# Substitutions in a minibinder against an actinomycete alpha/beta hydrolase family protein

Target sequence: MADQNRFEADPARVAIVLPGAYYTPARPLLHFARAVLLARGWTVQEVWWEPRALSDRAAASGWVCDQAVAALDQEKAERLLLVGKSLGTFAAPVAVERNLPAIWLTPLCGERHVTGALTATTAPTLLVGGTGDPTWNGDLARSTKAQVLEIPGADHGLETKADPVNSADILREVVATVDGFVARL

Starting binder, 67 residues: MIKEIIELLNSFSDKELEIVFQKLERRIGVFFLSPDVVRSKYVLKALSQYSEKQQKPILDIVKELAQ

The predicted pose of the binder on its target:
Amino acid sequence: MADQNRFEADPARVAIVLPGAYYTPARPLLHFARAVLLARGWTVQEVWWEPRALSDRAAASGWVCDQAVAALDQEKAERLLLVGKSLGTFAAPVAVERNLPAIWLTPLCGERHVTGALTATTAPTLLVGGTGDPTWNGDLARSTKAQVLEIPGADHGLETKADPVNSADILREVVATVDGFVARL
Amino acid sequence: MIKEIIELLNSFSDKELEIVFQKLERRIGVFFLSPDVVRSKYVLKALSQYSEKQQKPILDIVKELAQ
Repeated sequence: MADQNRFEADPARVAIVLPGAYYTPARPLLHFARAVLLARGWTVQEVWWEPRALSDRAAASGWVCDQAVAALDQEKAERLLLVGKSLGTFAAPVAVERNLPAIWLTPLCGERHVTGALTATTAPTLLVGGTGDPTWNGDLARSTKAQVLEIPGADHGLETKADPVNSADILREVVATVDGFVARL
Repeated sequence: MIKEIIELLNSFSDKELEIVFQKLERRIGVFFLSPDVVRSKYVLKALSQYSEKQQKPILDIVKELAQ
């Protein structure tokens, strides 16, 4: 039975996409991350969830980790990659436990489980955040072993609300950085 | 500040609130709000889970969207 949220390329390489609460895999950052991954031969499995299920911050970390584990356990691919946006970055401890490369877009740097994982991981990692995003901590990001893309003025959507043309330029830069990161895996 | 946020949020329909929450997440990473929570006695507790650093931008965005 066909999975509408699965996009096949090389079956030996699977990327699991973990979205935000309202920022779905169809939104620009994750749409283009998928396009890059597919062009580079990665099969993409998207996780889709309902934001109404997450009414308690204390439970959100565990729930996201459980979703990531469930998705990973369905895969037999030799190479696995986690891609997370915002809420989805609660899965960072799973990447550490499984020694997986990861792309974390607008990571929740105010959350101890996220920051603990970002500092602990030794697997290839890309962190992307904006200086206008209250959840971003650039000093923390730079203190890790990760590749870091910090975008002046960008908010949690990696956009500048008052300047949509600049927001398109930012998107291009993020997508190009994701492409370069994936190429080196 | 929380009281004003609650009053403004309650001026929106449930459909409008989902759009508001999409924008709050998209701009500043807020993810604990839903229409059900806004209408409930738990809205104060939910908003208190956000720092004052986040509460000010929440208010600013909600004001902008309320006209």

The site on the hydrolase consists mostly of loops. It includes the Gly20–Tyr23 and Leu54–Arg57 segments, a hydrophobic patch of Leu87, Phe90 and Leu108, and the backbone of His156 and Gly157, near the basic Arg27 and Lys161. The starting binder engages it mainly through helix 2 and the following loop. Both chains have an arginine at position 27.

All structures here are computed, and every effect on binding is a prediction rather than a measurement. Each candidate is made from, and compared with, the template, meaning the best design so far.

## 1. G29S

With G29S, the binder may well bind the target far less avidly. Binder Gly29, in the loop after helix 2, only grazes target Thr135 and His156, and the serine candidate has no reliable bound pose. The position may lack room for a side chain or need a backbone conformation that favors glycine. Gly29 stays.

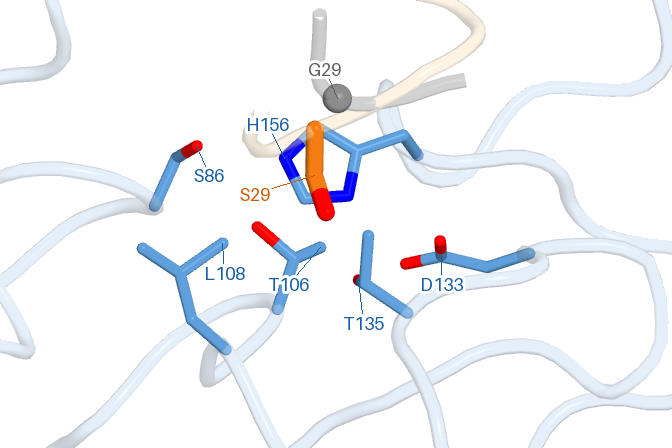
G29S laid onto the template's pose near target Ser86, Thr135 and His156, with the old residue gray, the new side chain orange and target residues blue. Each close-up shows one of several predicted models, with close polar atoms joined by dashes; only those that persist from model to model count as bonds in the text.

## 2. R27G

The R27G mutant is expected to bind much less avidly than the template. Binder Arg27, in helix 2, hydrogen-bonds backbone to backbone with target His156 and rests against target Lys161 despite their like charges. The candidate cannot be placed with confidence and is dropped. Glycine could still form the backbone bond, so lost packing or a loosened helix is the likelier cause.

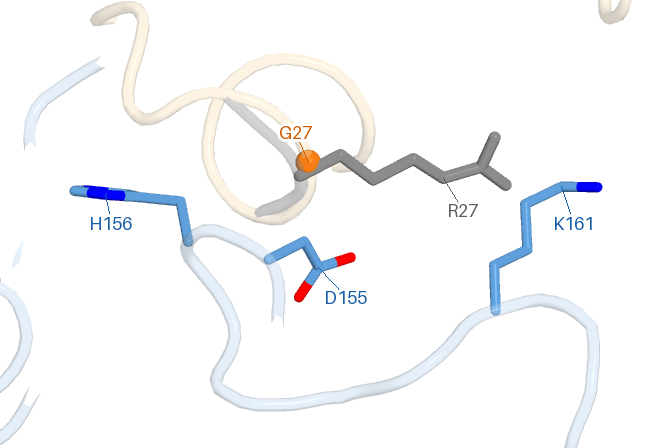
R27G laid onto the template's pose, beside target Asp155, His156 and Lys161.

## 3. E25M

According to the prediction, the E25M variant binds far worse than the template. Binder Glu25, in helix 2, lies against target Gly20, Ala21 and Tyr22 and hydrogen-bonds to the backbone of Ala21, Tyr22 and Tyr23. Methionine has no carboxylate to offer those amides, which probably explains why no convincing complex emerges. Glu25 is retained.

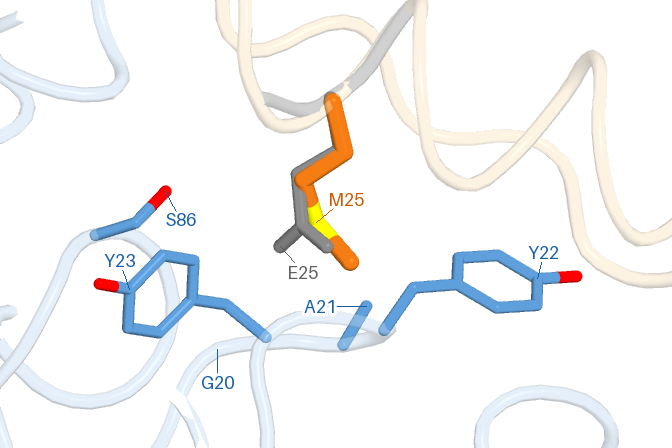
E25M overlaid on the template's pose, with target Gly20–Tyr23 and Ser86.

## 4. F32I

Modeling suggests that, upon F32I, the binder loses much of its affinity. Binder Phe32, a loop residue, lies along target Ser55, Asp56 and Arg57, whereas the isoleucine candidate's placement is uncertain. Both side chains are hydrophobic, so shape, perhaps isoleucine's branching next to the backbone, may be responsible. The template is unchanged.

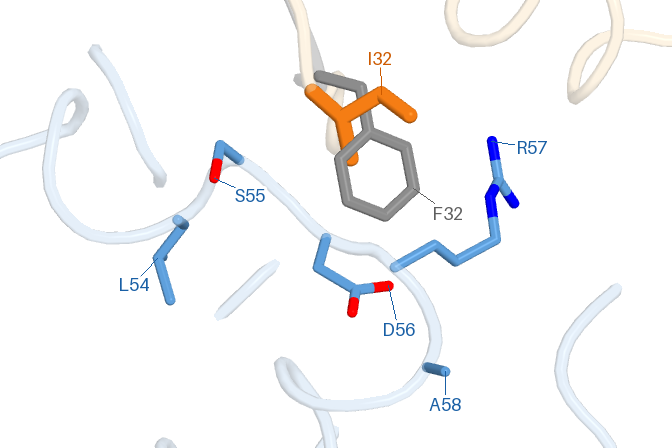
F32I overlaid on the template's pose, alongside target Leu54–Ala58.

## 5. F32N

With F32N, the binder is predicted to bind far less avidly. The contact of binder Phe32 with target Ser55–Arg57 again gives way to an unresolved pose. A small polar amide plausibly supplies too little nonpolar surface here, and the substitution is not kept.

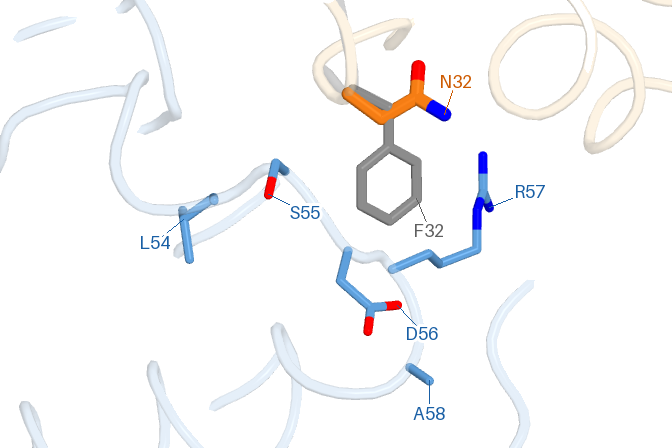
F32N laid onto the template's pose, alongside target Leu54–Ala58.

## 6. Q22V and R27K

The Q22V/R27K mutant is expected to bind far less avidly than the template. In the template's helix 2, Gln22 leans on target Tyr22, while Arg27 meets target His156 and Lys161. The candidate yields no dependable pose and is set aside. Valine is a poorer helix former and lysine lacks the guanidinium group, but their effects cannot be separated.

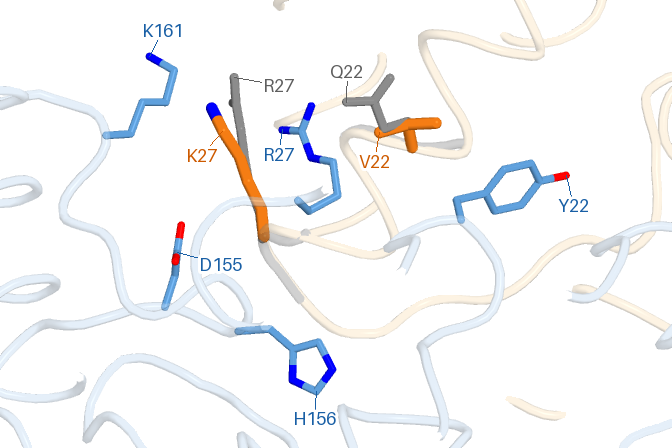
Q22V and R27K laid onto the template's pose, with target Tyr22, Arg27, His156 and Lys161.

## 7. R26D

According to the prediction, the R26D variant binds far better than the template. Binder Arg26, in helix 2, forms a salt bridge with target Glu159 but sits close to the positive target Arg27. Asp26 instead pairs with that arginine, keeps the backbone hydrogen bond to target Gly157 and adds one to His156.

Turning repulsion into attraction appears to outweigh losing the Glu159 bridge and the contacts of binder Arg27 and Glu64 with target Lys161. This candidate becomes the template.

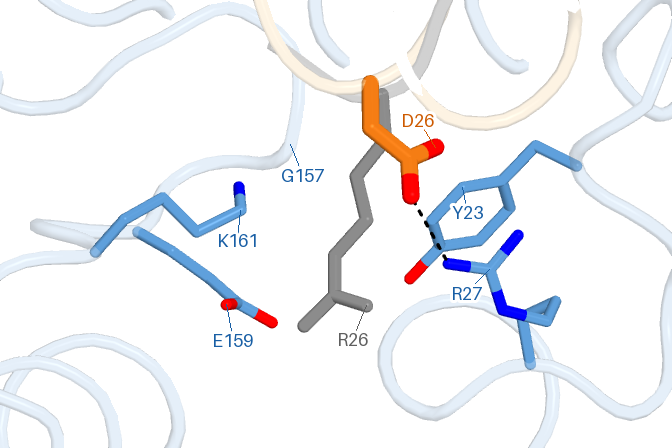
R26D among target Tyr23, Arg27, Gly157, Glu159 and Lys161.

## 8. F21H

Modeling suggests that, upon F21H, the binder loses affinity. Binder Phe21, in helix 2, rests on target Tyr22. Histidine keeps that contact and hydrogen-bonds to the tyrosine, as binder Glu18 now does. However, binder Leu33 and Asp26 lose backbone hydrogen bonds to target Tyr22 and His156, respectively, and binder Glu25 leaves target Gly20. The new polar contacts seem to come at the cost of the surrounding fit, and Phe21 stays.

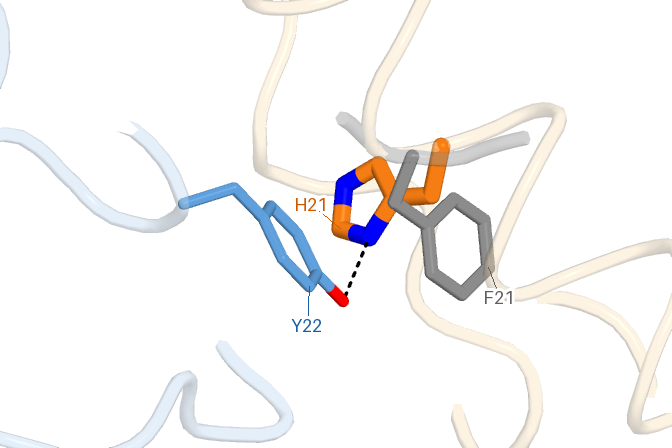
F21H beside target Tyr22.

## 9. D26N and F32I

With D26N and F32I together, the binder is predicted to bind much less avidly. Binder Asn26 loses the salt bridge to target Arg27 and the backbone bonds to His156 and Gly157, and binder Arg27 also loses its bond to His156. Binder Phe32 only brushes target Leu54 and Ser55 in this template, whereas Ile32 packs against Leu54 and Arg57.

The lost charge is a plausible cause, but F32I alone fares badly in candidate 4, so either substitution may contribute. Neither is kept.

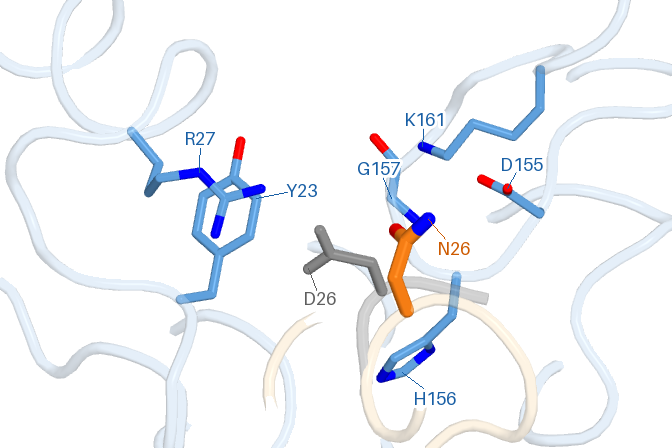
D26N with target Arg27, Asp155, His156, Gly157 and Lys161.

## 10. D26L

The D26L mutant is expected to bind less avidly than the template. Binder Leu26 lies against target Tyr23 and Gly157 and preserves the backbone bond to Gly157, but gives up the bond to His156 and the salt bridge to target Arg27. Nonpolar packing apparently falls short of replacing them, so Asp26 remains.

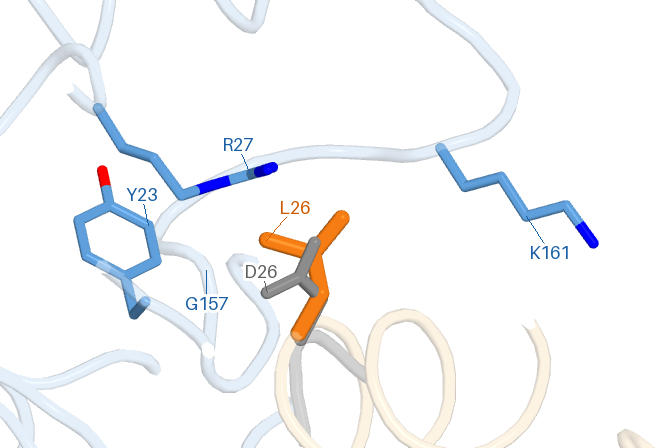
D26L with target Tyr23, Arg27, Gly157 and Lys161.

## 11. F32L

According to the prediction, the F32L variant binds better than the template. Where binder Phe32 makes only glancing contact, Leu32 settles against target Ser55, Asp56 and Arg57, and neighboring binder Phe31 gains contact with target Ala60. Leucine may suit this loop because it is hydrophobic, smaller than phenylalanine and, unlike isoleucine, unbranched at the beta carbon. F32L is carried forward.

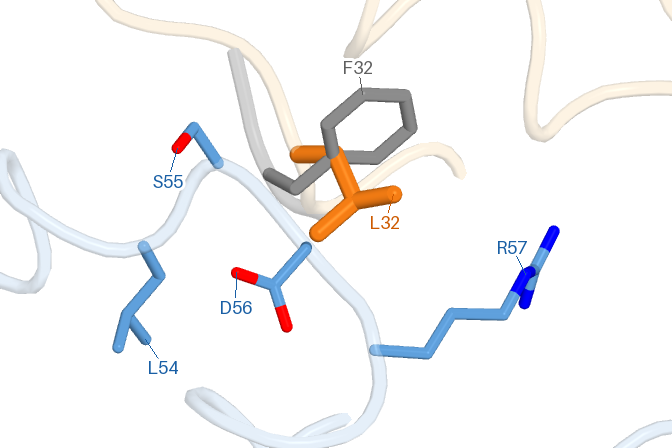
F32L alongside target Leu54–Arg57.

## 12. K23E and Y42E

Modeling suggests that, upon K23E and Y42E, the binder gains affinity. Neither binder Lys23, in helix 2, nor Tyr42, in helix 4, touches the target consistently. Glu23 forms a salt bridge with target Lys161, and Glu42 hydrogen-bonds to target Ser55. Either new contact could account for the gain, and both substitutions enter the template.

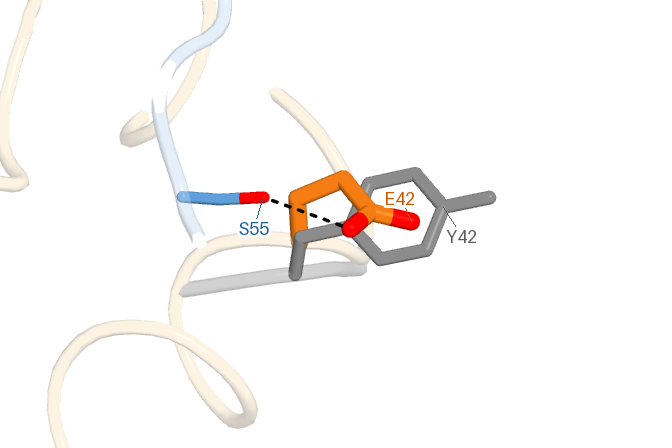
Y42E beside target Ser55.

## 13. Q22W

With Q22W, the binder is predicted to bind less avidly. Binder Trp22 packs against target Tyr22 and Arg27, as Gln22 does in this template. Nearby, target Lys161 switches its salt bridge from binder Glu23 to Asp26, which approaches the like-charged target Asp155 and loses its backbone bond to target His156. The bulky indole may disturb this polar network, and Gln22 is retained.

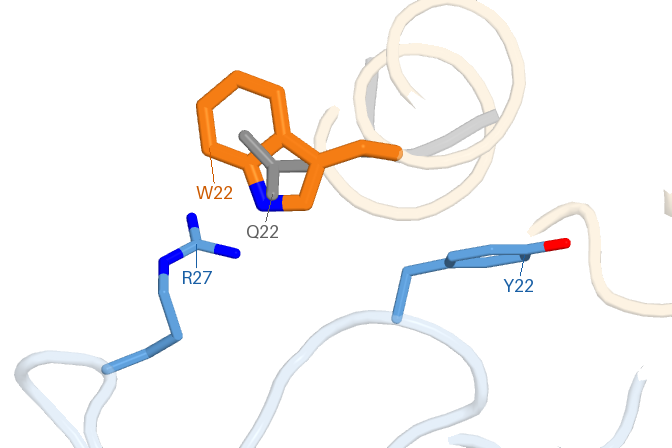
Q22W with target Tyr22 and Arg27.

## 14. P35K

The P35K mutant is expected to bind about as well as the template. Binder Pro35, in helix 3, only skims target Tyr22, and lysine finds no lasting partner. Binder Glu18 gains packing with target Tyr22 while binder Gln22 loses it with target Arg27. The position appears peripheral, and the template keeps Pro35.

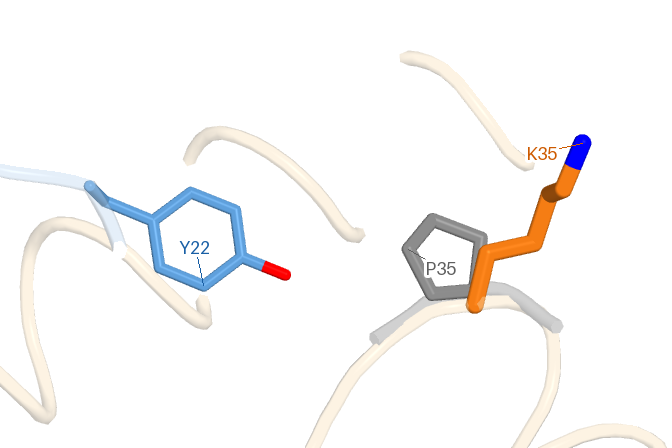
P35K near target Tyr22.

## 15. K45Q

According to the prediction, the K45Q variant binds much as the template does. Binder Lys45, in helix 4, rests on target Asp56, whereas glutamine only lightly meets Ser55 and Asp56. Added packing between binder Glu42 and target Ser55 may offset the loss. Lys45 is retained.

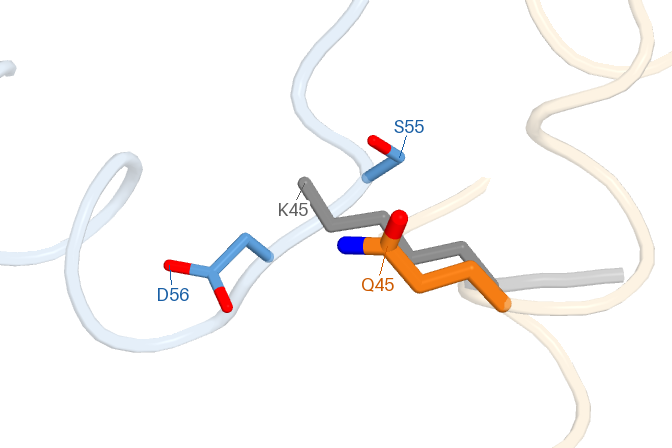
K45Q near target Ser55 and Asp56.

## The resulting design

The best design is candidate 12, which carries K23E, R26D, F32L and Y42E. Its interface is modeled with confidence, and it is predicted to bind far better than the starting binder.

Final sequence: MIKEIIELLNSFSDKELEIVFQELEDRIGVFLLSPDVVRSKEVLKALSQYSEKQQKPILDIVKELAQ

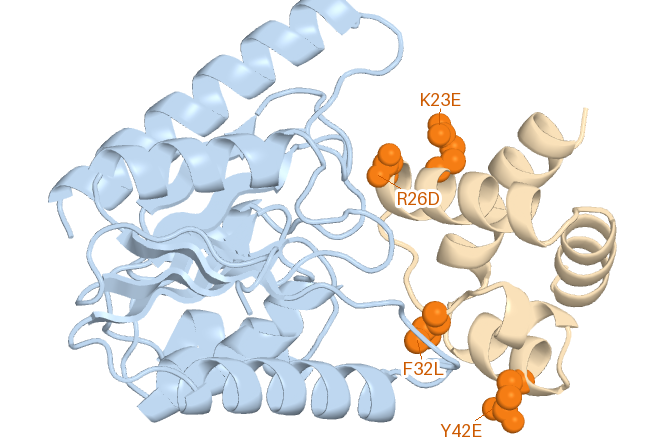
The whole final complex, with the target pale blue, the binder pale orange and the side chains that differ from the start as orange spheres.

## What this target wants from a binder

The predictions favor acidic side chains on binder helix 2: Glu25 to engage the backbone of target Ala21–Tyr23, and Asp26 to pair with target Arg27. Alongside them, the backbone of binder residues 26 and 27 bonds to the target's His156–Gly157 segment. Binder Glu23 and Glu42, reaching target Lys161 and Ser55, are favored as a pair.

Nonpolar contacts complete the modeled interface. Binder Phe21 covers target Tyr22, and leucine is the best residue tried at binder position 32, against target Ser55–Arg57. Binder Ile28 meets target Pro134 and binder Phe31 occupies the hydrophobic patch, although neither is varied here.

In the binder, the predictions disfavor removing the carboxylate at 25 or 26, serine in place of Gly29, glycine at 27, histidine at 21, tryptophan at 22, and isoleucine or asparagine at 32. Positions 35 and 45 tolerate the substitutions tried, without a predicted gain.